Nanobody design against bacterial small ribosomal subunit protein bS18

Target bS18 sequence: MAQQRKQQRNNTPKKQEKRYCFFKAYDIEDVDYKDIETLRRFLSSNMKIKPRRKTGLSAKYQRKVAKAIKQARIAGLLGFTAK

Starting nanobody, numbered sequentially along the chain: QVQLQESGGGLVQPGGSLRLSCAASGLTVSNYLMSWYRQAPGKERELVATTSLGGTMKQYADSVKGRFTISRDNAKNTVSLQMNSLKPEDTAVYYCNLAAVGPDEDDDYWGQGTQVTVSS

All structures and outcomes here were computed, not measured, with each effect judged by comparing predicted interfaces.

1. The first candidate made the replacement G54Y in the binder's CDR2. The starting design had no reliable placement on the target, so G54 had no assignable contacts. The change was predicted to be harmful, and the placement stayed uncertain. The loop may have needed glycine's small size or flexibility.

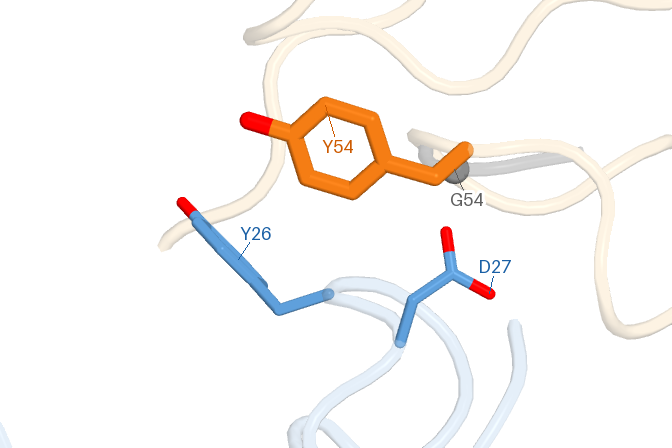
G54Y near target Y26 and D27, with the old binder laid onto the new pose, the old side chain gray, the new one orange and target residues blue. The close-ups each come from a single predicted structure, whose polar contacts are dashed; only those that persist from model to model count as bonds in the text.

2. G54K+E105K put lysines into CDR2 and CDR3 of the starting design, where neither old residue had a defined partner. The pair was predicted to be harmful. No dependable pose emerged, and the loss could not be assigned to either replacement.

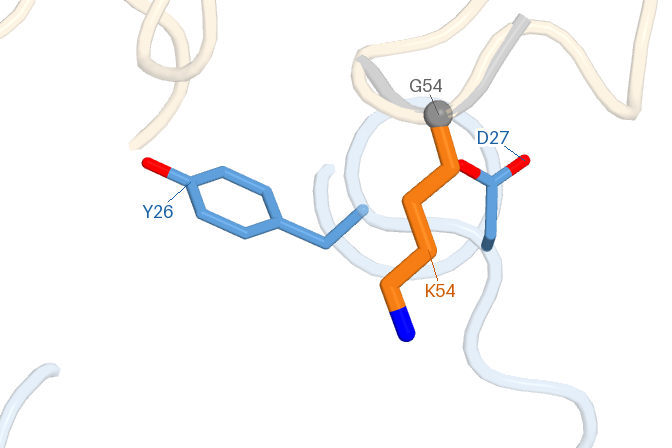
G54K near target Y26 and D27, with the old binder laid onto the new pose.

3. G54K was then tried alone, replacing the same unplaced glycine. It too was predicted to be harmful, with no settled interface. Lysine at 54 was therefore unfavorable even without the charge reversal at 105, again suggesting a preference for glycine.

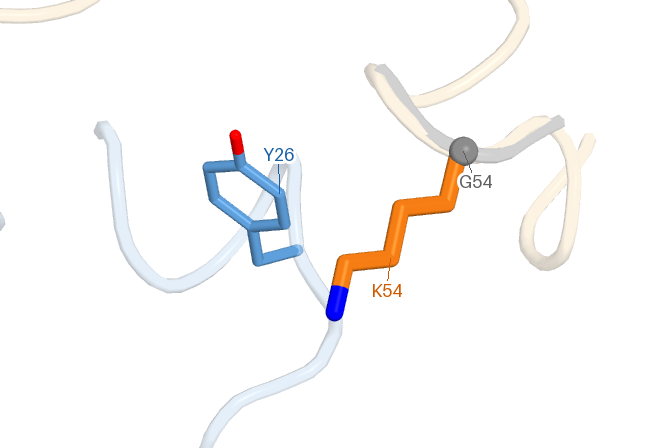
G54K beside target Y26, with the old binder overlaid on the new pose.

4. L53F exchanged a CDR2 leucine, whose contacts were unresolved, for an aromatic ring. The prediction was harmless, with no real gain, and the starting design remained the running best. The pose was still uncertain, so contacts offered no explanation.

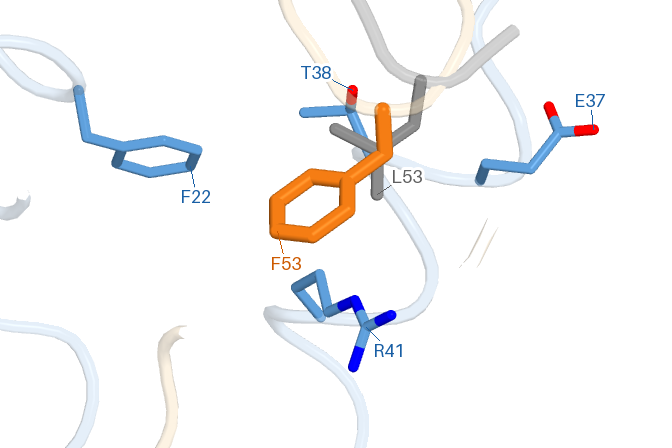
L53F among target F22, E37, T38 and R41.

5. L53A+T56R shortened one CDR2 side chain and gave another a positive charge, at positions with no established contacts. Together they were predicted to be harmless but no better, and were not kept. Binder A53 lay against target Y26 and formed a hydrogen bond between its backbone and that of target A25. Binder R56 touched target D27 and made a salt bridge with E29. These plausible contacts brought no overall advantage.

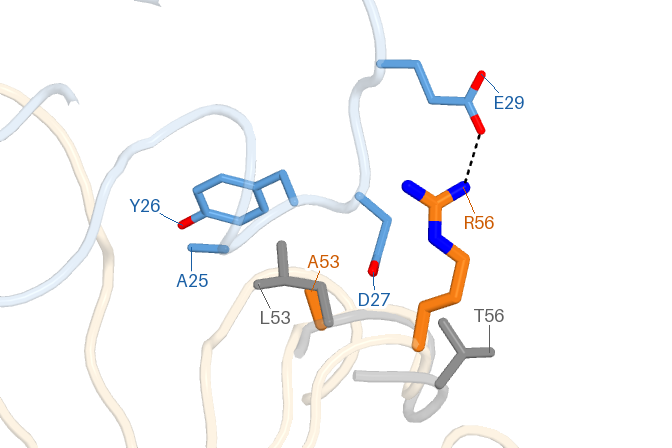
L53A+T56R with target A25, Y26, D27 and E29, the old binder laid onto the new pose.

6. L53T+G102S introduced small hydroxyl side chains into CDR2 and CDR3 of the still unplaced starting design. This candidate was predicted to be harmful. It gave no trustworthy pose from which to separate the two effects.

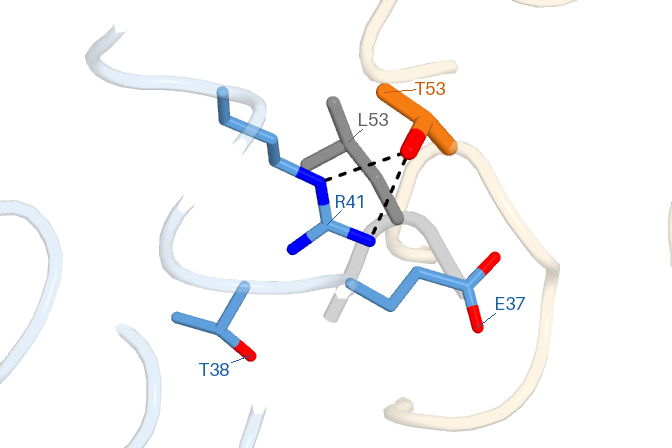
L53T near target E37, T38 and R41.

7. L53T alone replaced the same leucine, still without known partners, and left G102 intact. A harmful effect was again predicted. The interface remained unresolved, but the contrast with phenylalanine suggested that position 53 preferred a nonpolar side chain.

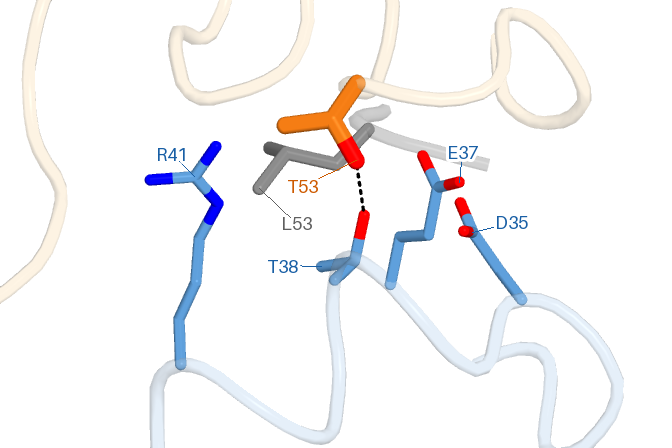
L53T with target D35, E37, T38 and R41.

8. N31D turned a CDR1 amide with no assignable contacts into an acid. It was predicted to be helpful and became the running best. Binder D31 held no consistent contact with the target, so direct interactions did not explain the gain. A negative charge may have suited a target rich in lysine and arginine.

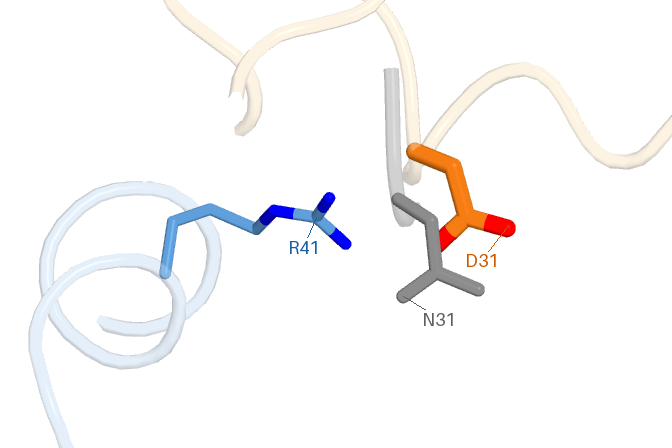
N31D shown with target R41.

9. G55L, made on the N31D design, replaced a CDR2 glycine that only grazed target D35. The replacement was predicted to be harmful. The binder lost its defined placement, perhaps because leucine crowded the acidic surface or disturbed a turn that relied on glycine.

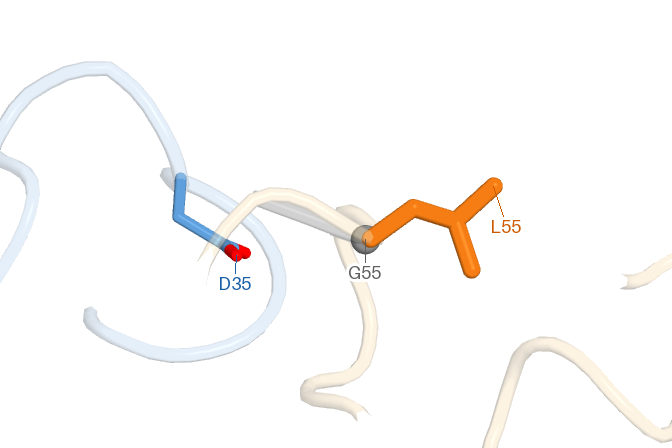
G55L beside target D35.

10. G102L added a hydrophobic side chain in CDR3, where glycine had lightly brushed target Y20. It was predicted to be strongly helpful and joined N31D in the running best. The binder shifted, with L102 resting against target F42. Binder V101 also reached F42 and gained a backbone hydrogen bond to target Y20, while binder P103 met target G56. Covering the aromatic ring of F42 probably gave the loop a hydrophobic anchor.

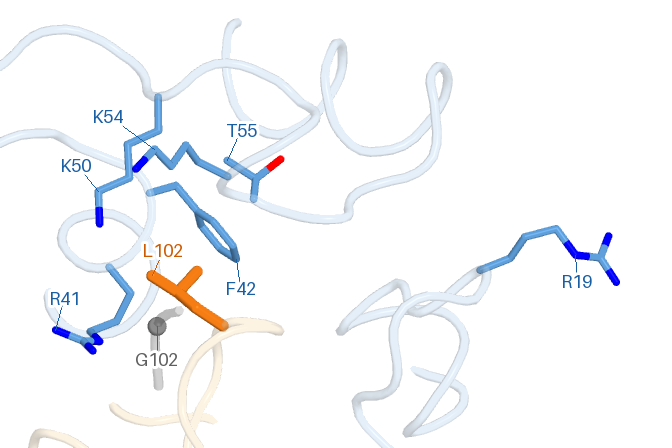
G102L with target R19, R41, F42, K50, K54 and T55.

11. T50S+G54T altered two CDR2 residues: T50 had leaned on target Y26, and the G54 backbone had hydrogen-bonded to target D35. The combination was predicted to be very harmful. In a shifted pose, S50 met target F22, while T54 touched target E37 and hydrogen-bonded to D35. New contacts included a salt bridge from binder D31 to target R41, but binder L33 lost target Y26, and binder T56 lost its packing and backbone bond with D35. Those losses may have outweighed the gains, though neither replacement was isolated.

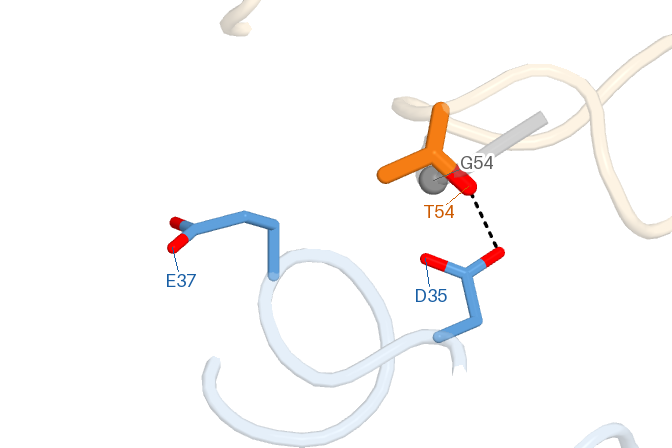
G54T next to target D35 and E37.

12. L33V shortened a CDR1 leucine that sat against target F22 and Y26. It was predicted to be harmless, making little difference, and was not adopted. Valine reached both rings, so the smaller hydrophobic side chain apparently did the same job.

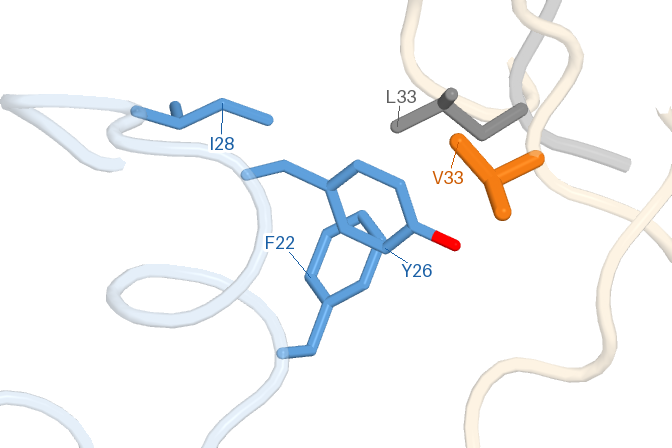
L33V with target F22, Y26 and I28.

13. V101F enlarged a CDR3 valine that contacted target F22, R41 and F42 and made a backbone hydrogen bond to Y20. This was predicted to be harmful. Phenylalanine kept those packing partners and added target T38, but the binder moved, losing the Y20 bond and a backbone bond from its E105 to target K15. Binder D31 gained a backbone bond to target R41, and binder L47 reached target Y26. The ring was probably too bulky to fit without displacing the loop.

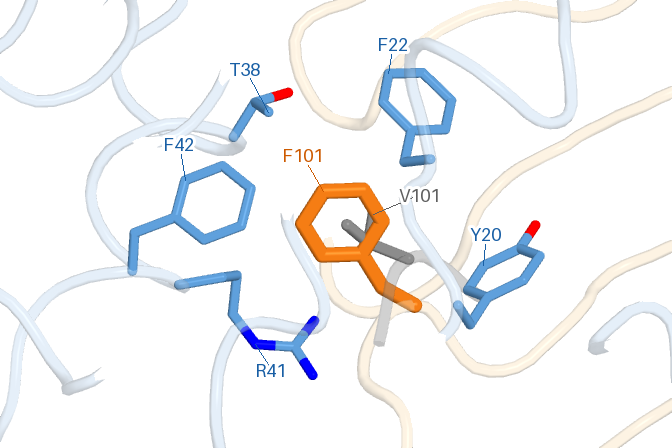
V101F among target Y20, F22, T38, R41 and F42.

14. L33V+L53P combined replacements in CDR1 and CDR2. Binder L33 had touched target F22 and Y26, while L53 had lain along target E37, T38 and R41, with a backbone hydrogen bond to T38. The pair was predicted to be helpful, and both entered the running best. V33 kept its aromatic partners and P53 contacted only E37 and T38, while binder D31 gained packing and a salt bridge with target R41. Since L33V alone had changed little, proline probably drove the gain, alone or together with valine, perhaps by stiffening CDR2 and leaving R41 accessible.

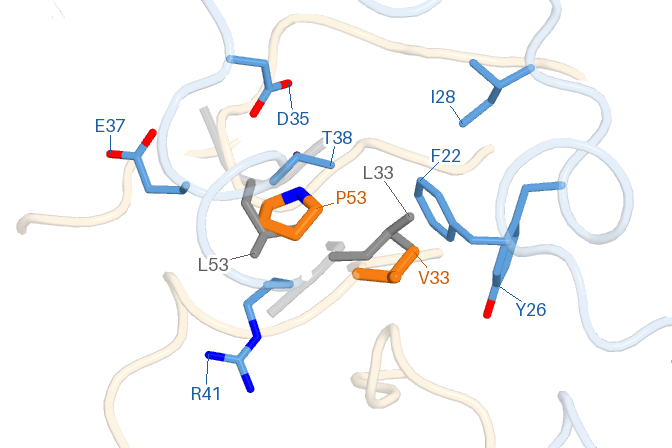
L33V+L53P with target F22, Y26, I28, D35, E37, T38 and R41.

15. T56E replaced a CDR2 threonine that hydrogen-bonded to target D32 and D35. The candidate was predicted to be harmful. Glutamate retained a backbone bond to D35 but lost the side-chain bonds and brought its negative charge close to D32. The pose shifted, and binder M57 gained a backbone bond to D35. Repulsion and the missing hydroxyl donor were the likely costs.

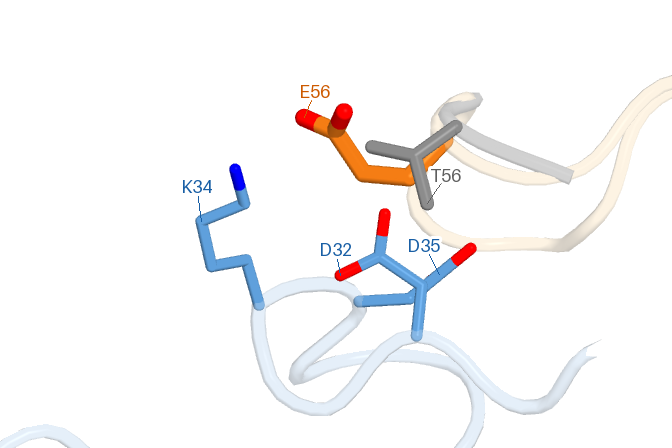
T56E near target D32, K34 and D35.

16. S35R placed a long, charged side chain in CDR1, where serine had made only marginal contact with target Y26. It was predicted to be very harmful. Arginine lay against Y26, but the binder shifted and its P103 lost target Y20. There may have been too little room for arginine in the earlier arrangement.

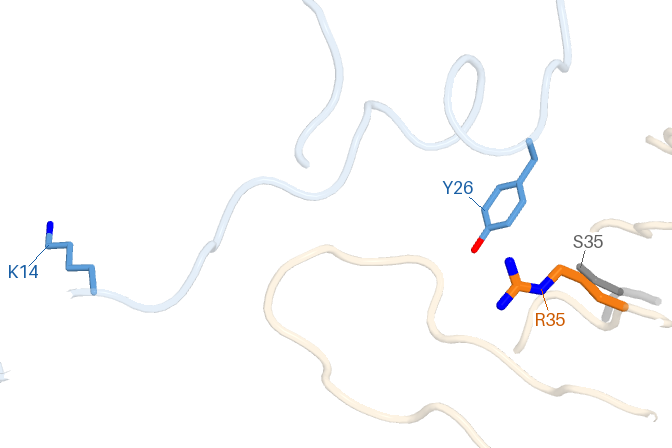
S35R with target K14 and Y26.

17. P53K replaced the CDR2 proline that rested on target E37 and T38. A strongly harmful effect was predicted, and the binder no longer had a reliable pose. Despite the nearby acidic E37, lysine may have loosened the loop or been repelled by target R41.

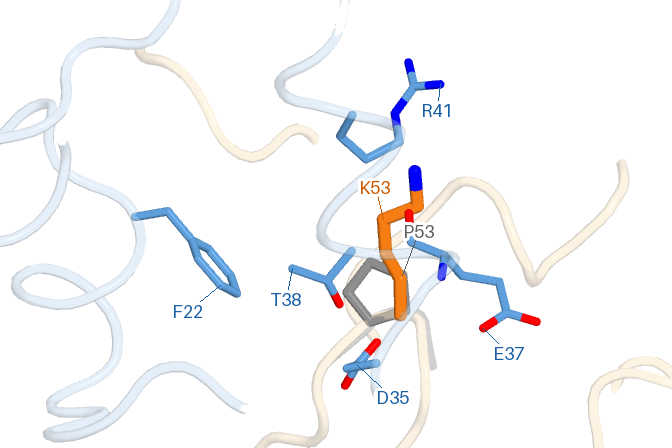
P53K with target F22, D35, E37, T38 and R41, the variant laid onto the earlier design's pose.

The best design overall was candidate 14, carrying N31D+L33V+L53P+G102L. It was predicted to be far better than the start, with a confidently modelled interface.

Final sequence: QVQLQESGGGLVQPGGSLRLSCAASGLTVSDYVMSWYRQAPGKERELVATTSPGGTMKQYADSVKGRFTISRDNAKNTVSLQMNSLKPEDTAVYYCNLAAVLPDEDDDYWGQGTQVTVSS

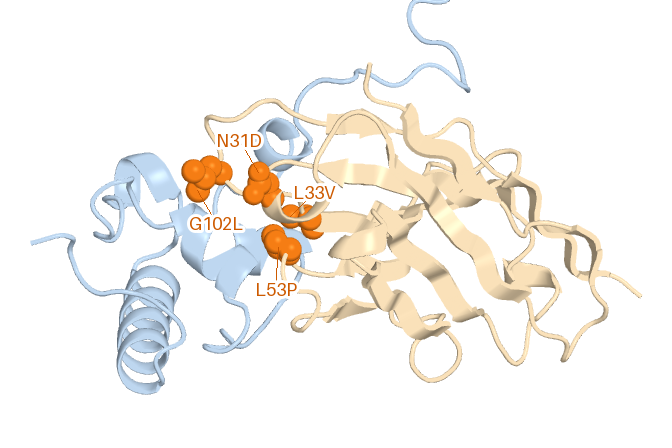
The whole final complex, with the target pale blue, the binder pale orange and side chains that differ from the start as orange spheres.

The predictions favored aliphatic side chains over the target's aromatic residues. Binder L102, the largest single gain, covered target F42. Beside it, binder V101 contacted target F22, R41 and F42, and P103 met target Y20, T55 and G56. Either leucine or valine at binder position 33 served target F22 and Y26, with binder T50 also against Y26. Binder M57, never varied, lay across a broad patch including target F23, I28 and V31.

The target's charged residues were best met by complementary polar groups. Target R41 formed salt bridges with binder D31 and E105. Target D35 took hydrogen bonds from binder S52, T56 and the G54 backbone, and T56 also bonded to target D32. Binder Q59 added a hydrogen bond to the backbone of target D27.

Within the binder, the predictions favored a compact CDR2, with proline at 53 (tested alongside V33) and glycines at 54 and 55. They disfavored threonine or lysine at 53, larger residues in place of those glycines, an acid at 56, arginine at 35 and an aromatic ring at 101.